Mutating a minibinder against a Campylobacter jejuni PIN-like domain protein

The target is a PIN-like domain-containing protein from Campylobacter jejuni.

Target sequence: MRAYLIDAENINLDHFFNQYHFDKKDKKSVFYLVGNANIHFSFHSLSFLCKHKFKIHTFTQVSKDYADKIILTLLGTISKKPKIKKIFIVSNDKIFDHLEYIRISFKKNIKLVKFNNQTNPPATPKPSKIEVYFSKNKENILALKNQAQNKADFHNLLAKNHSCGAEIYAFIKEKYPKWLKAFNDKENTKNV

Starting minibinder: MEEYSMMMDEVANEMVRLLAEAKNPEELRKQFEKLIEEVKDFLTDEELEKIKEVMEKLIERME

In silico complex, binder last:
């Protein structure tokens, strides 16, 4: 079994899980994710983790190098497990560059994996202001959609109830076209 | 190469939060069912099915 100790404060998880080359021996890998309470997961990364054993270690305290302390503590703990044949520390932090004492003391195969957090946009871009607004107001916006008699009425209700109503409508047209398709049967039935 | 909506990523993070807070598989299942009801209108049928598959795998890991 292989163990991965991943510094989520230093490593972009989505980039790592999308780009890192796992081999056949990784089918029985266990992943220890270490970061503050705001660790973010794409659905893709969570789906990958669900094919494996994983554990998430979060901390609420703001402290420099706290993730490094947790990773080193986990390293000591899992190094005593005979089923774990190889340990990967996934971090670009230089604190992990000199592990020879730890390798000798625990008699364990420990590899440092440095991972280039490319500046290219991730597959999961930063959400826009309108996407965040929609998420916070989703129940109200859905209620307006259900109240509306047609697309024009829905647009007007959004504009009446939200200062960004036009932007909300454009966002729905792009991301949730099914909502607007529901009005197609009613769009041909005006006030008759 | 699958691209998932922002809502899928929001659901993923909520599932992880619920997993960390749950005491037993029955509680986690109830919370996941509540989450599905809150988000089903914002997801395609395919997205919802994928979420349910991940939810079942997370519940199985508690057992």
């Amino acid at each position: 079994m292989r163990a991965y100790l991943i510094d989520a404060e230093n490593i972009n998880l989505d980039h790592f899980f999308n780009q890192y080359h796992f081999d056949k021996k990784d089918k029985k890998s266990v992943f220890y994710l270490v970061g503050n309470a705001n660790i973010h997961f794409s659905f893709h990364s969570l789906s990958f983790l669900c094919k494996h054993k994983f554990k998430i270690h979060t901390f609420t305290q703001v402290s420099k190098d706290y993730a490094d302390k947790i990773i080193l503590t986990l390293l000591g703990t899992i190094s005593k497990k005979p089923k774990i044949k190889k340990i990967f520390i996934v971090s670009n932090d230089k604190i992990f560059d000199h592990l020879e004492y730890i390798r000798i003391s625990f008699k364990k195969n420990i590899k440092l994996v440095k991972f280039n957090n490319q500046t290219n946009p991730p597959a999961t871009p930063k959400p826009s202001k309108i996407e965040v607004y929609f998420s916070k107001n989703k129940e109200n916006i859905l209620a307006l959609k259900n109240q509306a008699q047609n697309k024009a009425d829905f647009h007007n209700l959004l504009a009446k109830n939200h200062s960004c109503g036009a932007e909300i409508y454009a966002f729905i047209k792009e991301k949730y076209p099914k909502w607007l398709k529901a009005f197609n049967d009613k769009e041909n039935t005006k006030n008759v | 190469m699958e691209e998932y909506s922002m809502m899928m990523d929001e659901v993923a993070n909520e599932m992880v939060r619920l997993l960390a807070e749950a005491k037993n598989p029955e509680e986690l299942r109830k919370q996941f069912e509540k989450l599905i009801e809150e988000v089903k209108d914002f997801l395609t049928d395919e997205e919802l099915e994928k979420i349910k598959e991940v939810m079942e795998k997370l519940i199985e890991r508690m057992e």

All structures and mutation effects described here come from computation, and none was measured in an experiment.

The first variant, p.Met15Gln + p.Glu38Asp + p.Leu58Gln, is a poorer predicted binder than the starting design. In the binder's first helix, Met15 touches target Phe43 and Leu46, while Gln15 keeps only Leu46. In the third helix, Gln58 retains target Cys50 but loses Phe54. Position 38 has no stable contact either way, so the likely cost is putting polar amides against a hydrophobic surface. The starting design remains the running best.

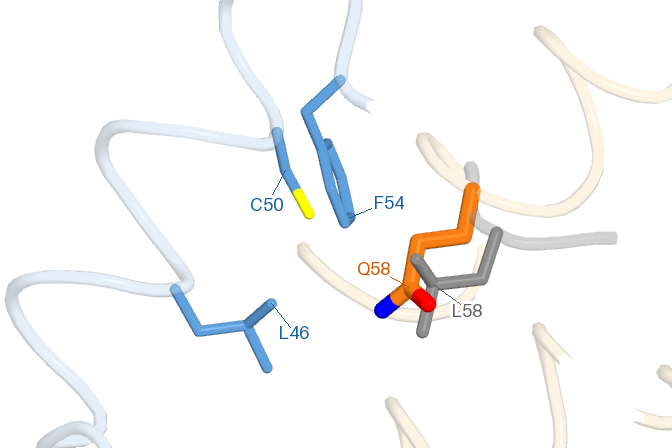
p.Leu58Gln beside target Leu46, Cys50 and Phe54, with the old side chain in gray, the new one in orange and target residues in blue. Dashes in these pictures mark polar contacts in a single prediction; the discussion ignores those that don't recur across predictions.

With p.Met6His + p.Met8Leu + p.Asn13Pro, the modelled interaction gets much weaker. Binder His6 leaves target Pro127 and Glu131 for Lys175, while Leu8 still rests on target Phe43. Pro13 cannot make the hydrogen bonds that Asn13 forms with target His40 and the Phe41 backbone. A mid-helix proline may also distort the binder, though its share of the damage is unclear.

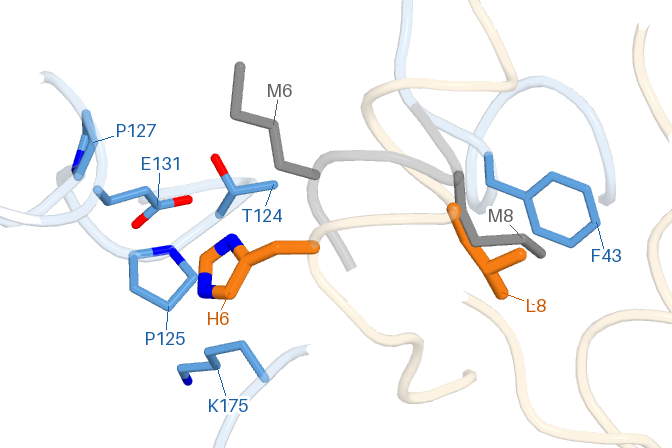
p.Met6His and p.Met8Leu, with target Phe43, Pro127, Glu131 and Lys175.

The combination p.Met7Glu + p.Ala20Leu + p.Asp41Glu is expected to enhance affinity. Where binder Met7 only grazes target Tyr176, Glu7 hydrogen-bonds to target Ser135 and forms a salt bridge with Lys138. Leu20 reaches target Ile56, which alanine does not. In a binder loop, the longer Glu41 keeps the backbone hydrogen bond to target Trp179 and adds contact with Leu142 and a salt bridge to Lys145. Any of the three could contribute, and all enter the running best.

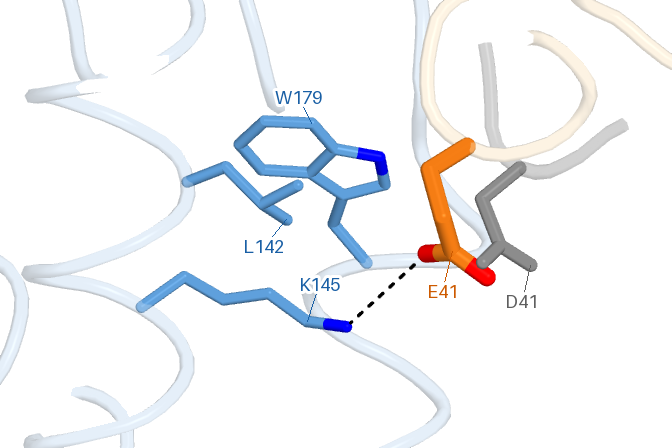
p.Asp41Glu near target Leu142, Lys145 and Trp179.

Next, p.Glu3Tyr + p.Ile51Val outperforms the running best in silico. Near the binder's N terminus, Tyr3 lies against target Thr124 as well as the Pro125 that glutamate already touches. Aromatic rings often sit well on proline, which may explain the gain, since the smaller Val51 simply preserves contact with target Phe43. Both mutations are carried forward.

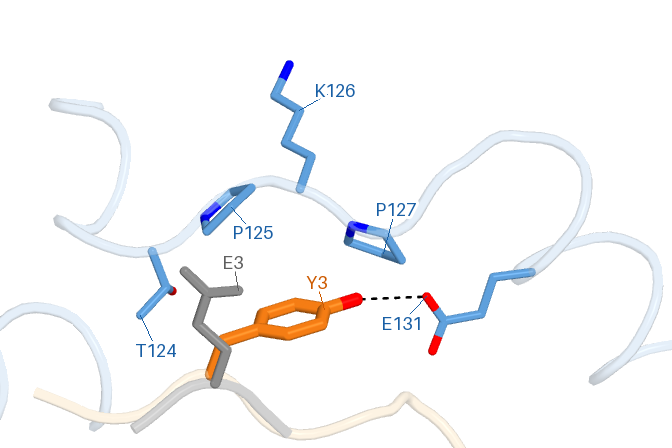
p.Glu3Tyr alongside target Thr124, Pro125 and Pro127.

The predicted effect of p.Lys50Glu + p.Lys57Arg is neutral. These residues in the binder's third helix still touch target Phe43 and Cys50, respectively. Even reversing the charge at position 50 is tolerated, suggesting that the contact uses the side chain's carbon stem. Neither mutation is kept.

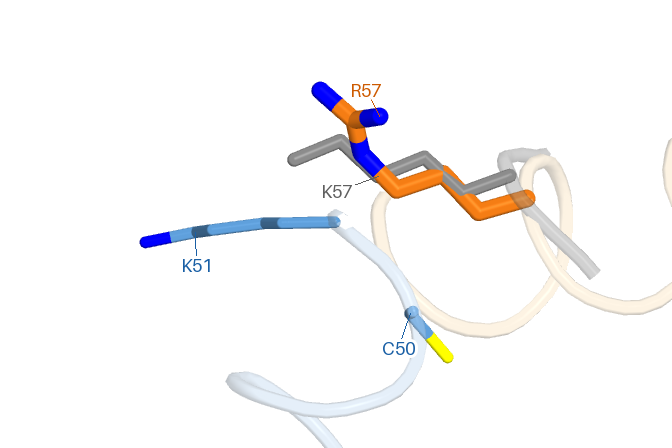
p.Lys57Arg next to target Cys50 and Lys51.

For p.Met6Pro + p.Lys50Glu + p.Arg61Gln, the modelled interaction is about as strong as that of the running best. Binder Pro6 keeps target Pro127 and Ser135 and trades Val132 for Glu131; proline is generally easier to accommodate at the start of a helix. Glu50 stays on target Phe43. Gln61 gives up target Cys50 but retains Phe54 and a hydrogen bond to the His52 backbone. The salt bridge from binder Glu7 disappears without an evident net cost, and the running best stands.

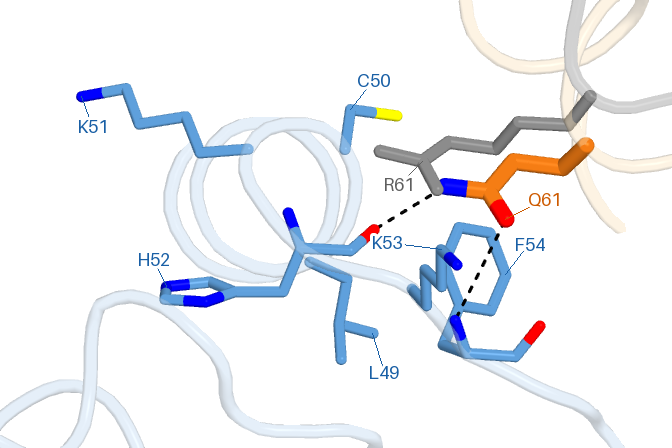
p.Arg61Gln with target Cys50, His52 and Phe54.

The variant p.Glu7Asp + p.Leu43Val + p.Val51Phe underperforms badly in silico. The binder shifts on the target, and the shorter Asp7 loses target Ser135 and Lys138, barely reaching Lys129. The backbone of binder Val43 now hydrogen-bonds to target Lys136, and Phe51 still meets target Phe43. Reduced reach at position 7 or extra bulk at 51 could be behind the move.

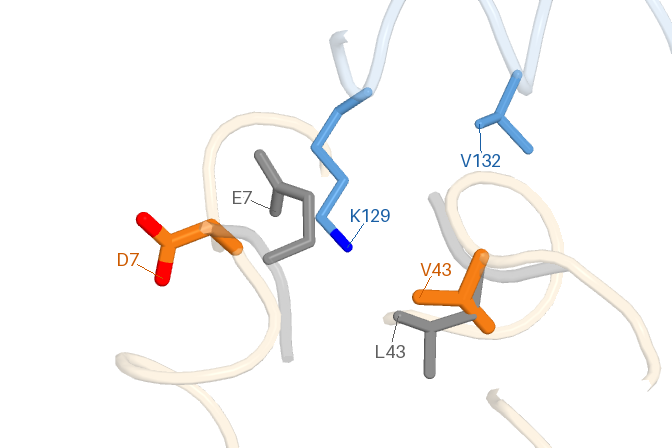
p.Glu7Asp and p.Leu43Val near target Lys129 and Val132, with the old binder laid onto the new pose.

Introducing p.Ser5Asn + p.Asp9Phe + p.Glu10Asn is expected to reduce affinity. Binder position 5 stays at the fringe. Phe9 spreads over target His40, Phe41 and Ser42 but cannot reproduce aspartate's hydrogen bond to the target Phe43 backbone. Neutral Asn10 still bonds to target Ser135 yet loses the salt bridge to Lys138. The added packing apparently fails to repay these polar losses and binder Tyr3's departure from target Thr124 and Pro125.

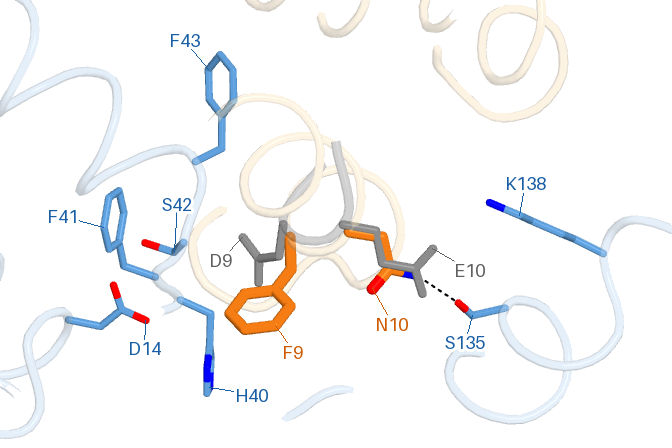
p.Asp9Phe and p.Glu10Asn among target His40, Phe41, Ser42, Phe43, Ser135 and Lys138.

Predicted affinity is essentially unchanged by p.Glu2Lys + p.Asp9Glu + p.Arg61Gln. Binder position 2 hardly meets target His44 with either charge. Glu9 preserves aspartate's contact with target Ser42 and its hydrogen bond to the Phe43 backbone. Gln61 bonds to the backbone of target His52 and Phe54, in place of Cys50 and His52, while binder Asn13 lets go of target Phe41. The variant is not adopted.

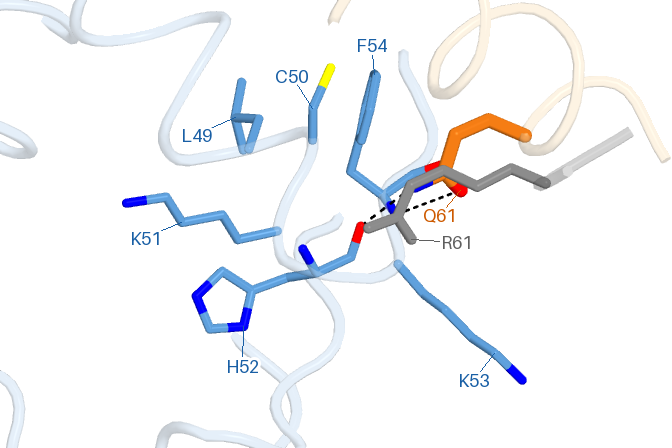
p.Arg61Gln beside the target stretch from Leu49 to Phe54.

With p.Val16Leu + p.Phe42Tyr, the predicted effect is negative. Binder Leu16 keeps target Phe41 but exchanges Leu46 for Ile39. In the binder's loop, Phe42 nestles among target Phe134, Lys138, Leu142 and Trp179, whereas Tyr42 loses both aromatic partners and moves its backbone hydrogen bond from Tyr176 to Lys138. The largely hydrophobic pocket may have no room for a hydroxyl, although position 16 could also be responsible.

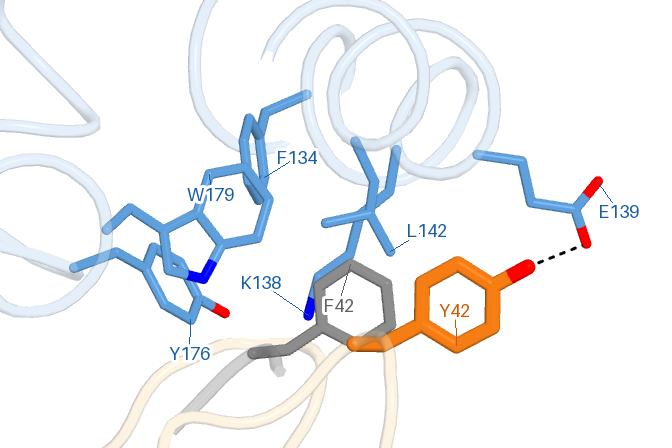
p.Phe42Tyr amid target Phe134, Lys138, Leu142, Tyr176 and Trp179.

The variant p.Glu7Leu + p.Ala12Phe + p.Lys50Gln is a far poorer predicted binder. It has no reliable modelled placement, so only the old contacts offer clues. Leucine cannot replace binder Glu7's polar bonds to target Ser135 and Lys138. Binder Ala12 sits close against target Phe43 and Leu46, where a large ring would probably clash. Position 50, which has already tolerated glutamate, is a less likely cause.

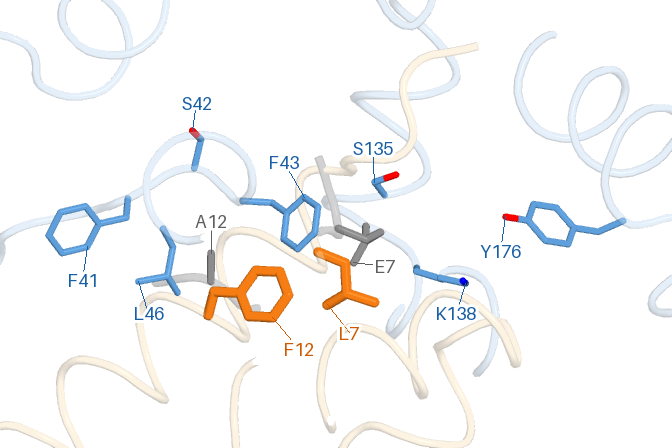
p.Glu7Leu and p.Ala12Phe, with target Phe43, Leu46, Ser135 and Lys138.

The modelled interaction weakens with p.Tyr3Phe + p.Met8Leu + p.Asp45Asn. Binder Phe3 leaves target Thr124 and Pro125 and only brushes Lys175, so a ring alone may not secure that site. Leu8 maintains contact with target Phe43. In the binder's third helix, Asn45 lacks the charge for Asp45's salt bridge to target Lys178, another plausible cost.

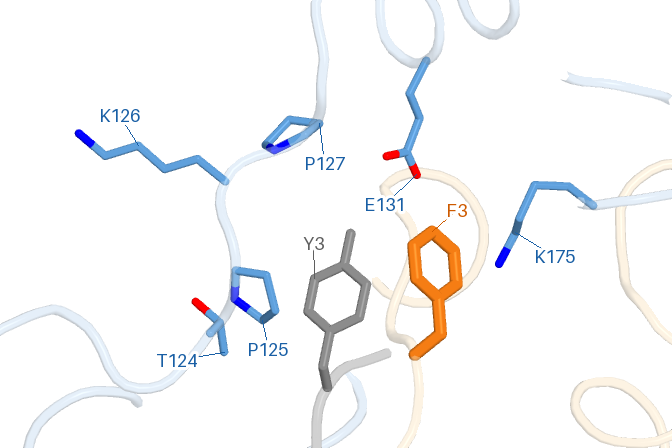
p.Tyr3Phe with target Thr124, Pro125 and Lys175.

Combining p.Asp9Glu + p.Leu58Val + p.Arg61Gln gives a better predicted binder. Glu9 again preserves its contacts with target Ser42 and Phe43. The smaller Val58 keeps target Leu46 and releases Cys50 and Phe54, while Gln61 bonds to the target's His52 and Phe54 backbone and lies against Lys53 and Phe54. The mutations at 9 and 61 were neutral alongside p.Glu2Lys, which points to Val58 without isolating it. Perhaps it lets the helix settle while staying hydrophobic, unlike the earlier glutamine. This becomes the running best.

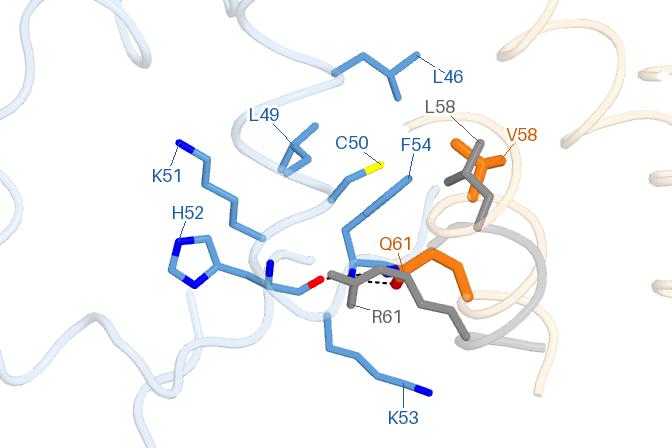
p.Arg61Gln and p.Leu58Val against target Leu46, His52, Lys53 and Phe54.

The pair p.Met6Thr + p.Ala12Trp is expected to reduce affinity sharply, and no trustworthy pose emerges. Binder Met6 spans target Pro127, Glu131, Val132 and Ser135, a surface that threonine may cover poorly. Tryptophan must fit where binder Ala12 meets target Phe43. Both variants that enlarge position 12 lose a dependable pose, which suggests crowding, though each carries other mutations.

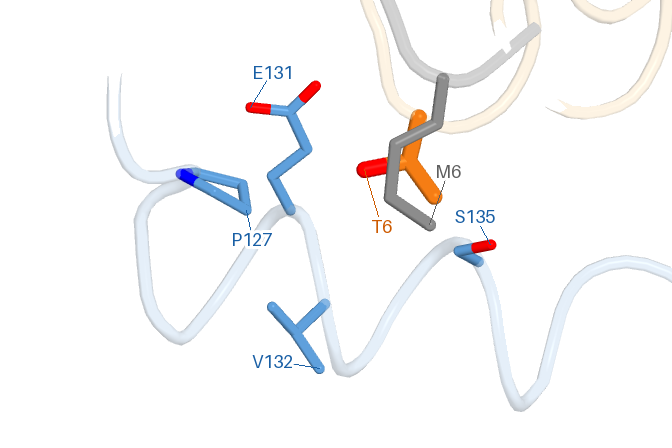
p.Met6Thr with target Pro127, Glu131, Val132 and Ser135.

For p.Tyr3Ser + p.Met6Gln + p.Leu20Phe, the predicted effect is strongly negative. Binder Tyr3 rests on target Pro125 and by now hydrogen-bonds to Glu131, but Ser3 scarcely reaches Pro125. Gln6 keeps just a faint contact with target Ser135, and binder Glu7 and Glu10 lose their hydrogen bonds to that serine. Phe20 adds target Ala37 and Ile39 to Ile56 and Thr58, apparently too little to offset the loosened N terminus.

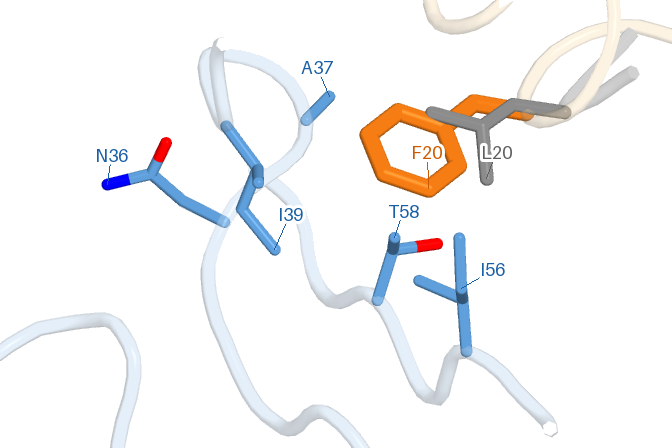
p.Leu20Phe near target Ala37, Ile39, Ile56 and Thr58.

In silico, p.Lys34Ala + p.Lys50Glu performs on a par with the running best. Position 34, in the binder's second helix, makes no lasting target contact as either residue, and Glu50 once more touches target Phe43 as lysine does. Neither is carried forward.

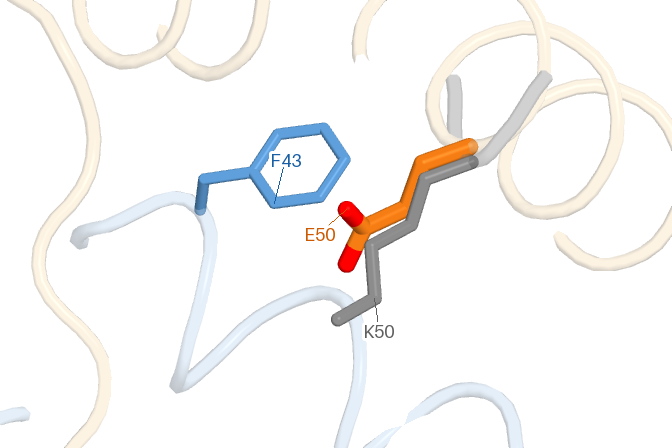
p.Lys50Glu beside target Phe43.

With p.Glu41Trp + p.Lys50Glu, the modelled interaction gets neither stronger nor weaker. Binder Trp41 keeps target Leu142 and the backbone bond to Trp179, and spreads onto Lys145, Lys178, Trp179 and Ala182. Glu50 remains on target Phe43. Meanwhile, binder Glu7 loses its salt bridge to target Lys138 and Glu10 its hydrogen bond to Ser135, which may cancel the extra packing. The running best is unchanged.

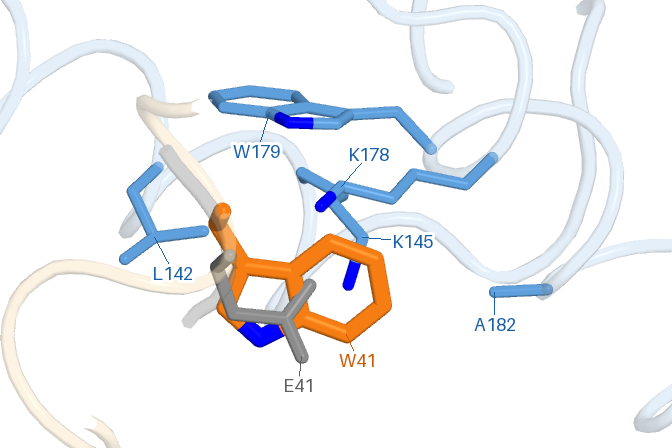
p.Glu41Trp with target Leu142, Lys145, Lys178, Trp179 and Ala182.

The overall best design carries p.Glu3Tyr + p.Met7Glu + p.Asp9Glu + p.Ala20Leu + p.Asp41Glu + p.Ile51Val + p.Leu58Val + p.Arg61Gln. It is a far better predicted binder than the start, with a confidently modelled interface.

Final minibinder: MEYYSMEMEEVANEMVRLLLEAKNPEELRKQFEKLIEEVKEFLTDEELEKVKEVMEKVIEQME

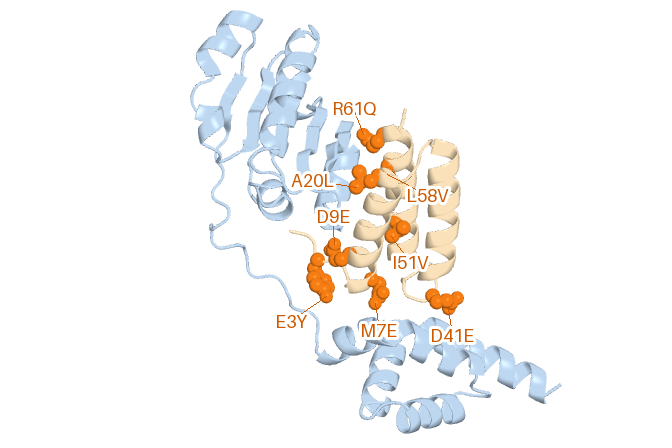
The whole final complex, with the target in pale blue, the binder in pale orange and side chains that differ from the start as orange spheres.

The predictions favor a close hydrophobic fit around target Phe41, Phe43 and Leu46, supplied by binder Met8, Met15, Val16, Val51, Val54 and Val58, with a small alanine at 12. Binder Leu20 extends this surface to target Ile56, and Phe42 fills the separate pocket by target Phe134, Leu142 and Trp179. At the N terminus, they favor Tyr3 on target Pro125 and a nonpolar residue, methionine or proline, at position 6 against Pro127.

For polar contacts, the predictions favor binder glutamates at 7 and 10 facing target Ser135 and Lys138. They also favor side chains that can bond to exposed target backbone: aspartate or glutamate at 9, and glutamine or arginine at 61. Binder positions 2, 34, 41, 50 and 57 tolerate the substitutions tried.

Since mutations always came in groups, the cautions are inferences. The predictions argue against large rings at binder positions 12 and 51, proline at 13, polar residues at 6, 15 and 58, tyrosine at 42, and replacing Tyr3 or Glu7. Extra contact from a bigger side chain does not by itself promise higher predicted affinity.